How does a binder grip a surface that mixes exposed backbone, small hydrophobic patches and charged side chains? Polar groups need partners to replace the water they lose, while greasy ones need a close fit. That is the problem a nanobody faces at this site on MopB, a molybdenum-pterin-binding protein from Neisseriaceae.

Target: MKTSARNRFGGIIQDVQTLNGVCEVTVQCGDTTIISQISPQAQARLQPKVGSGAVVMVKAPFIILMTEIEPLRLSAENVLHGTVVRLEKGAVNHTVMLELFDGLTVTATITLHSSENLDIHIGQKMAAVFNAANTILGVM

Starting nanobody: QVQLVESGGGLVQAEGSLRLSCLVSGDYDPDDSKGWYRQAPGKQREFVARIGFSGALYYADSVRGRFTISKDNSKKTLYLQMGSLQPEDTAVYYCRLAGSFAYWGQGTQVTVSS

Every structure here, and every gain, loss or tie, is a computed estimate rather than a measurement. Residues are numbered sequentially along each chain, without an antibody numbering scheme. Swaps are always in the nanobody, and the starting sequence is the first lead.

## Design 1: glycine in CDR3

What is the expected affinity change for G99->S?

Prediction: a large decrease. The nanobody's G99 hydrogen-bonds through its backbone to target T105, while the serine variant finds no reliable binding pose. Glycine may allow a close approach or backbone bend that serine cannot match.

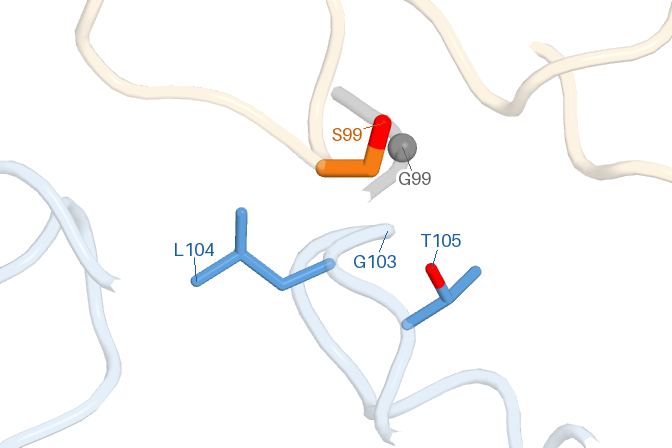
G99->S overlaid on the earlier pose near target G103, L104 and T105, with old side chains gray, new ones orange and target residues blue. In every panel, a dashed line is a polar contact in that particular model; the text goes by what most predictions agree on, which may be fewer bonds.

## Design 2: CDR1 and CDR3

Is S33->R/A98->S/F101->L an improvement over the current lead?

Prediction: no, it's a big step backward. In the lead, S33 rests against target G103, A98 against target G103 and L104, and F101 against target R8, G10 and V55. The variant has no convincing placement, and no single swap can be blamed.

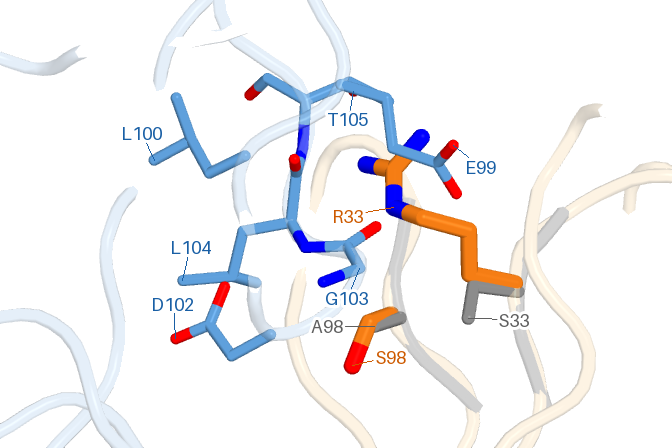
S33->R and A98->S overlaid on the earlier pose near target D102, G103 and L104.

## Design 3: phenylalanine in CDR2

Does binding rise after F53->I?

Prediction: yes, it rises. Like the phenylalanine, I53 touches target V85 and E99 and hydrogen-bonds to E99 through its backbone. The nanobody's R96 also settles against target D102. The compact, branched side chain may fit more comfortably than a ring. This becomes the current lead.

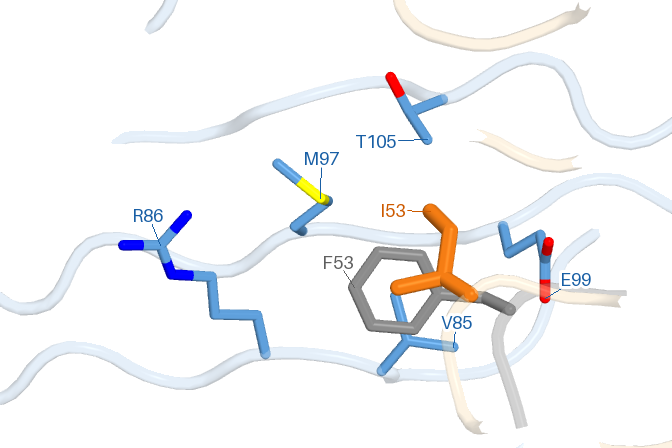
F53->I beside target V85, M97 and E99.

## Design 4: serine in CDR3

How should affinity change with S100->V?

Prediction: it decreases. The nanobody's S100 hydrogen-bonds to target R8 and T105. Valine instead nestles against target R8 and V55 and pairs its backbone with target G10. That shift seems costly here: the nanobody loses its R96 salt bridge to target D102, its A98 contact with target L104 and its G99 backbone pairing with target T105.

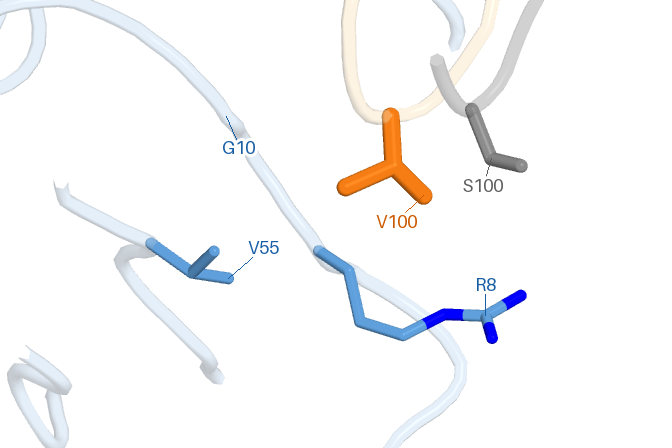
S100->V near target R8, G10 and V55, with the old binder overlaid on the new pose.

## Design 5: serine in CDR2

Does S54->V improve on the current lead?

Prediction: no, it's a step backward. The serine has no lasting target contact, whereas valine reaches target V85. Two valines are a reasonable chemical match, so the contacts leave this loss unexplained.

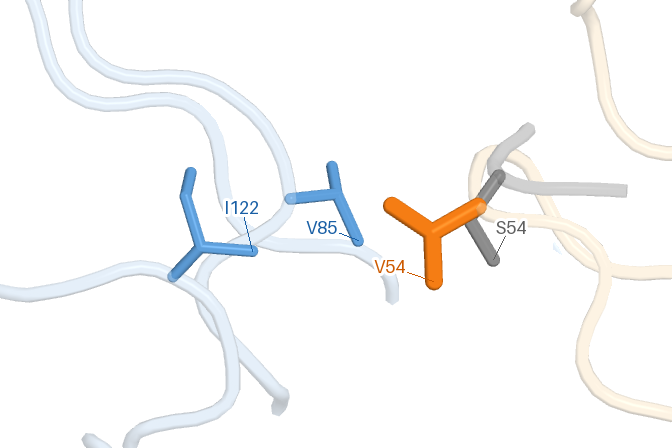
S54->V near target V85 and I122.

## Design 6: along CDR3

Does binding rise after R96->S/A98->H/F101->W?

Prediction: no, it falls, and the nanobody sits differently. Serine gives up R96's salt bridge and hydrogen bond to target D102. H98 only grazes target R8 and T105, and W101 lies against target G53 and M140, away from the phenylalanine's partners. Lost charge pairing and added bulk could both contribute.

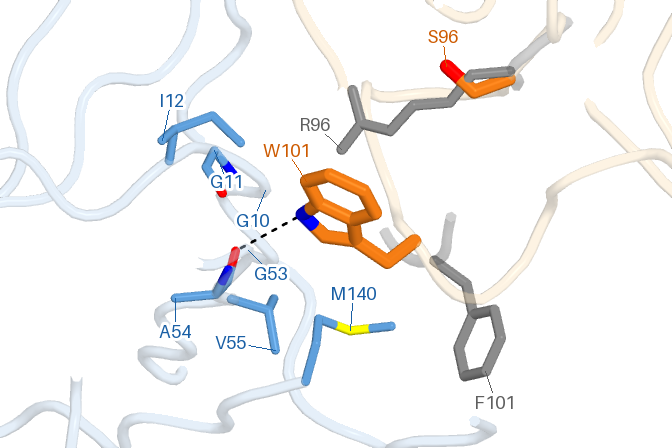
F101->W and R96->S, with the old binder overlaid on the new pose and target G53, V55 and M140 drawn.

## Design 7: serine in CDR1

What is the expected affinity change for S33->A?

Prediction: a large decrease. The nanobody's S33 sits against target G103, and removing its hydroxyl leaves no dependable pose. That one contact does not explain so large an effect.

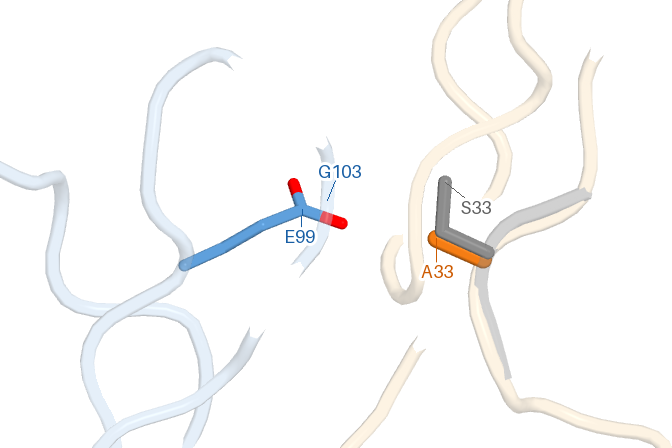
S33->A near target E99 and G103.

## Design 8: arginine in CDR2

Is R50->Q better than the current lead?

Prediction: no, it's worse. The nanobody's R50 forms a salt bridge with target E99, hydrogen-bonds to the backbone of target F101 and lies along target D102 and G103. Glutamine only brushes that loop, and the nanobody's Y37 loses its hydrogen bond to target D31. A shorter, neutral side chain probably serves this acidic patch poorly.

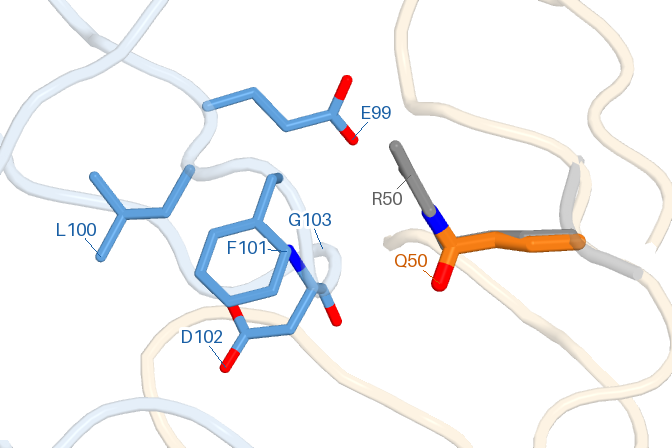
R50->Q beside target E99, F101, D102 and G103.

## Design 9: proline in CDR3

Does binding rise after S100->P?

Prediction: no, it falls sharply, with no credible pose. The serine hydrogen-bonds to target R8 and, through its backbone, to target T105. Proline lacks a backbone NH and restricts the loop's shape, either of which could disrupt pairing with a target strand.

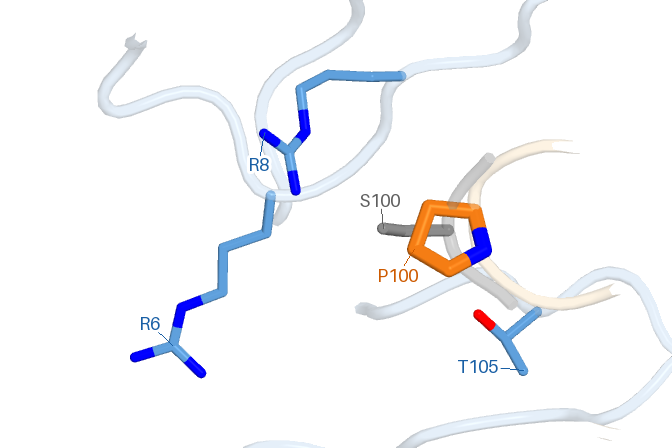
S100->P near target R6, R8 and T105.

## Design 10: CDR2 and CDR3

What affinity change is expected for S54->V/S100->V/A102->I?

Prediction: an increase. Both valines repeat their earlier contacts: V54 with target V85, and V100 with target R8, V55 and the G10 backbone. Where the nanobody's A102 only skims target L104, isoleucine presses against L104 and target G30.

Elsewhere, I53 shifts its packing from target E99 to M97 and T105, and Y58 gains a hydrogen bond to target E99. The nanobody loses Y37's bond to target D31 and A98's snug contact with target G103.

Each valine is predicted to hurt alone, so I102 may support an arrangement that suits them, though it is never tested alone. All three swaps enter the current lead.

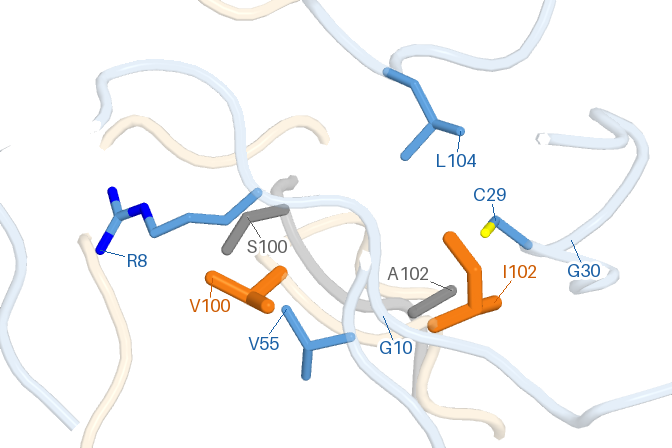
S100->V and A102->I near target G10, G30, V55 and L104, with the old binder overlaid on the new pose.

## Design 11: back to position 33

Does S33->A improve on this current lead?

Prediction: no, it's on par. Alanine keeps the contact with target G103, and the nanobody's Y58 leans against target E99. Unlike in design 7, the hydroxyl seems dispensable, perhaps because the reworked interface has more support elsewhere. The lead keeps serine.

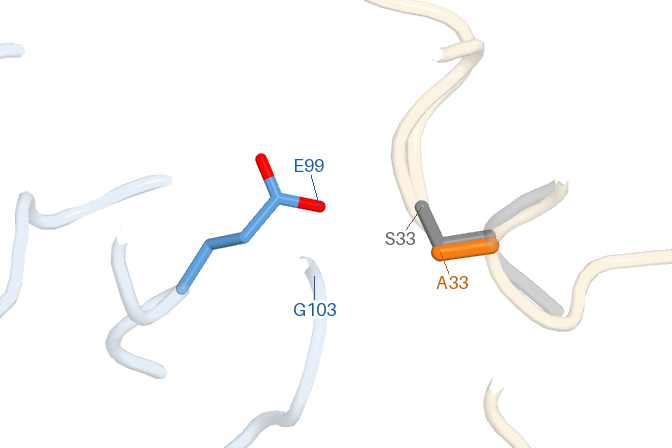
S33->A near target E99 and G103.

## Design 12: glycine in CDR2

Does binding rise after G52->R?

Prediction: no, it drops steeply. The nanobody's G52 lies just within reach of target E99. Arginine could in principle pair with that acid, but no trustworthy pose emerges, suggesting too little room.

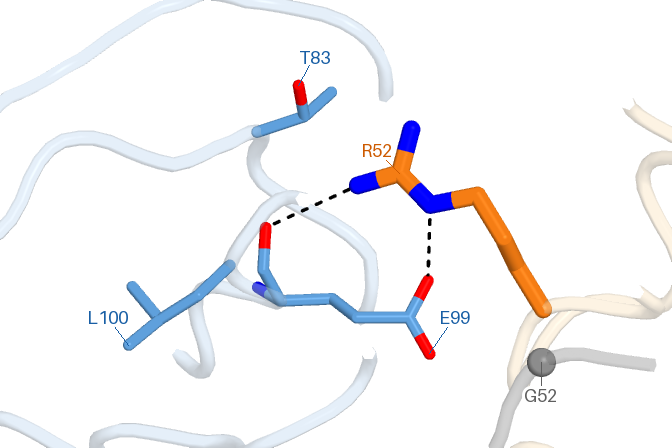
G52->R near target T83, E99 and L100.

## Design 13: alanine in CDR3

How should affinity change with A98->W?

Prediction: it decreases. The nanobody's A98 now only grazes target D102, G103 and L104. Tryptophan covers D102 and G103 and hydrogen-bonds to the D102 backbone. Despite other new contacts, S33 loses target G103, and R50 loses its bond to target F101 and its packing against D102. The large ring appears to displace useful neighbors.

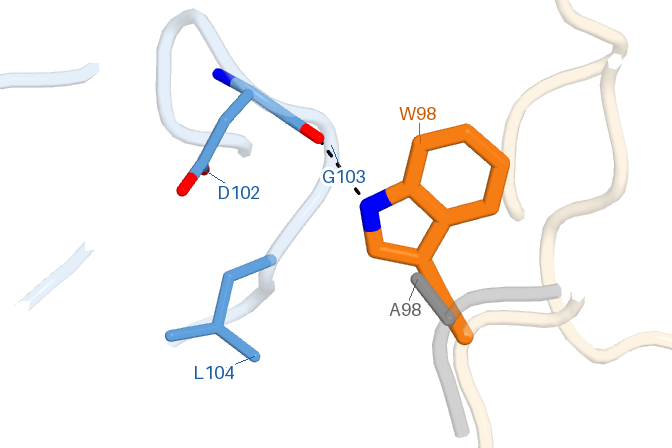
A98->W beside target D102, G103 and L104.

## Design 14: isoleucine in CDR3

Is I102->S an improvement over the current lead?

Prediction: no, it's a step backward. Serine gives up isoleucine's packing with target L104 and scarcely reaches target G30. The nanobody also loses I53's contact with target M97, Y58's bond to target E99 and R96's salt bridge to target D102. Hydrophobic bulk here seems to steady the wider interface.

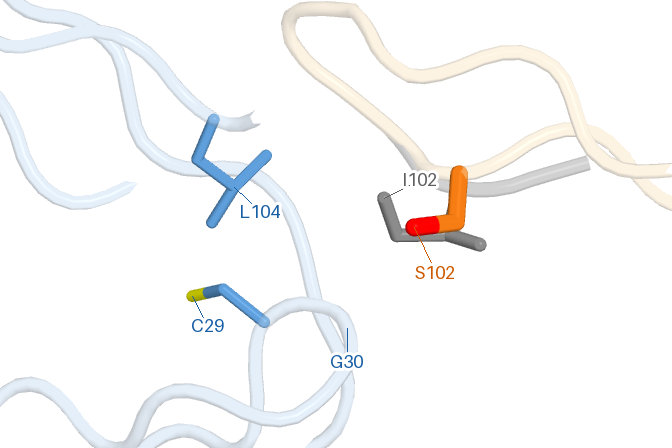
I102->S near target C29, G30 and L104.

## Design 15: lysine in CDR1

Does binding rise after K34->V?

Prediction: no, it stays flat. Neither side chain makes a persistent target contact, consistent with the lost charge mattering little. The lead keeps lysine.

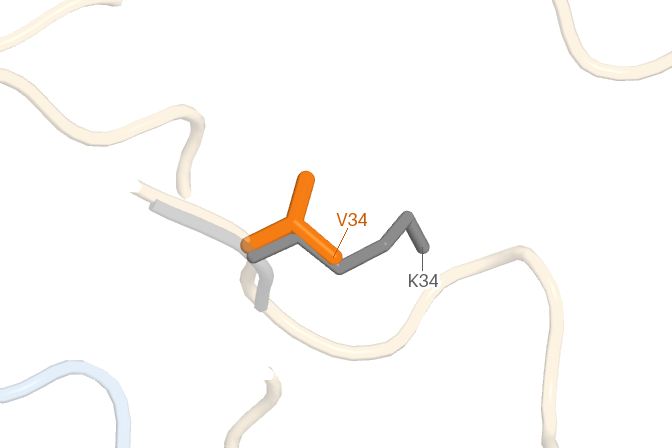
K34->V, with no target residue close enough to draw.

## Design 16: alanine in CDR2

What is the expected affinity change for A56->T?

Prediction: an increase. Neither residue holds a contact with the target, so the interface offers no direct explanation. Threonine might influence the shape of CDR2. It joins the current lead.

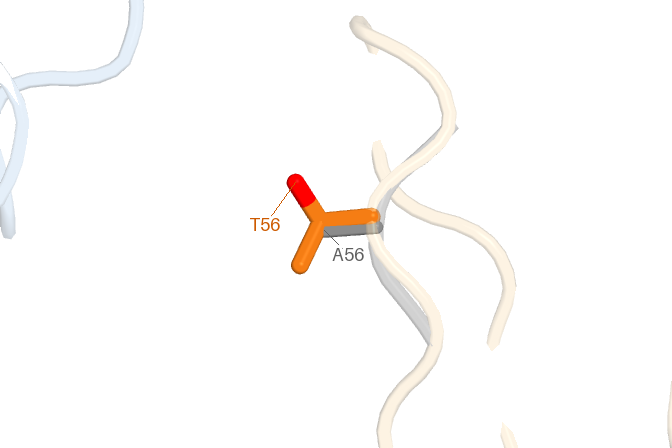
A56->T, with no target residue close enough to draw.

## Design 17: all three loops

Is S33->T/I53->N/F101->V better than the current lead?

Prediction: no, it's far worse, with no reliable pose. In the lead, S33 meets target G103, I53 meets target M97 and T105, and F101 spreads across target G10, G11, V55 and M140. Making position 53 polar and shrinking 101 could both weaken packing, but the three effects cannot be separated.

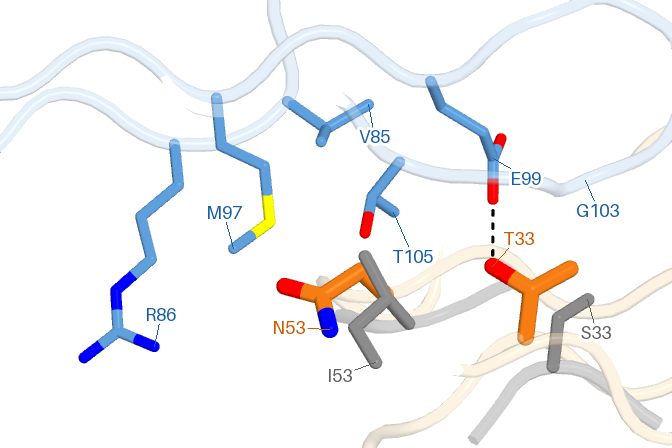
I53->N and S33->T near target M97, E99, G103 and T105.

## What this target wants

The best design overall is design 16, carrying F53->I/S54->V/A56->T/S100->V/A102->I. It is predicted to bind far better than the start, with moderate confidence in the modelled interface.

Final nanobody: QVQLVESGGGLVQAEGSLRLSCLVSGDYDPDDSKGWYRQAPGKQREFVARIGIVGTLYYADSVRGRFTISKDNSKKTLYLQMGSLQPEDTAVYYCRLAGVFIYWGQGTQVTVSS

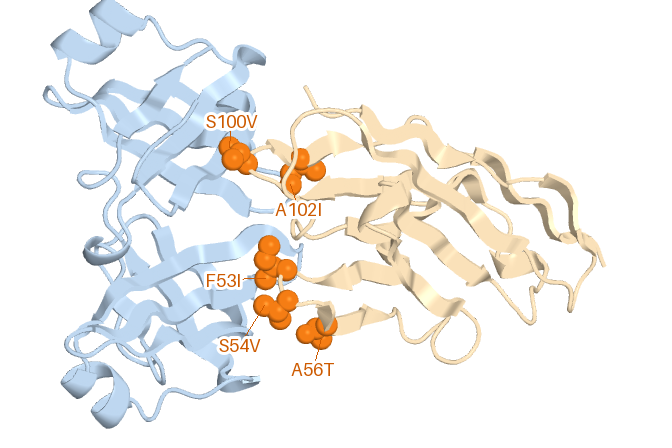
The final complex, with the target pale blue, the nanobody pale orange and side chains that differ from the start as orange spheres.

The predictions favor a positively charged center with hydrophobic packing on either side. The nanobody's R50 and R96 pair with target E99 and D102, supported by Y58, though only R50 is tested alone.

In CDR2, they favor isoleucine at 53 against target M97 and T105, plus threonine at 56 for unclear reasons. In CDR3, V100 and F101 cover the patch around target G10 and V55, while I102 meets target L104. The valines at 54 and 100 are favored as a set with I102.

Small residues suit nanobody positions 33, 52, 98 and 99. The predictions argue against arginine at 52, tryptophan at 98, serine at 99 or 102, proline at 100 and glutamine at 50. They also favor judging each swap in context, since a new contact can cost several existing ones.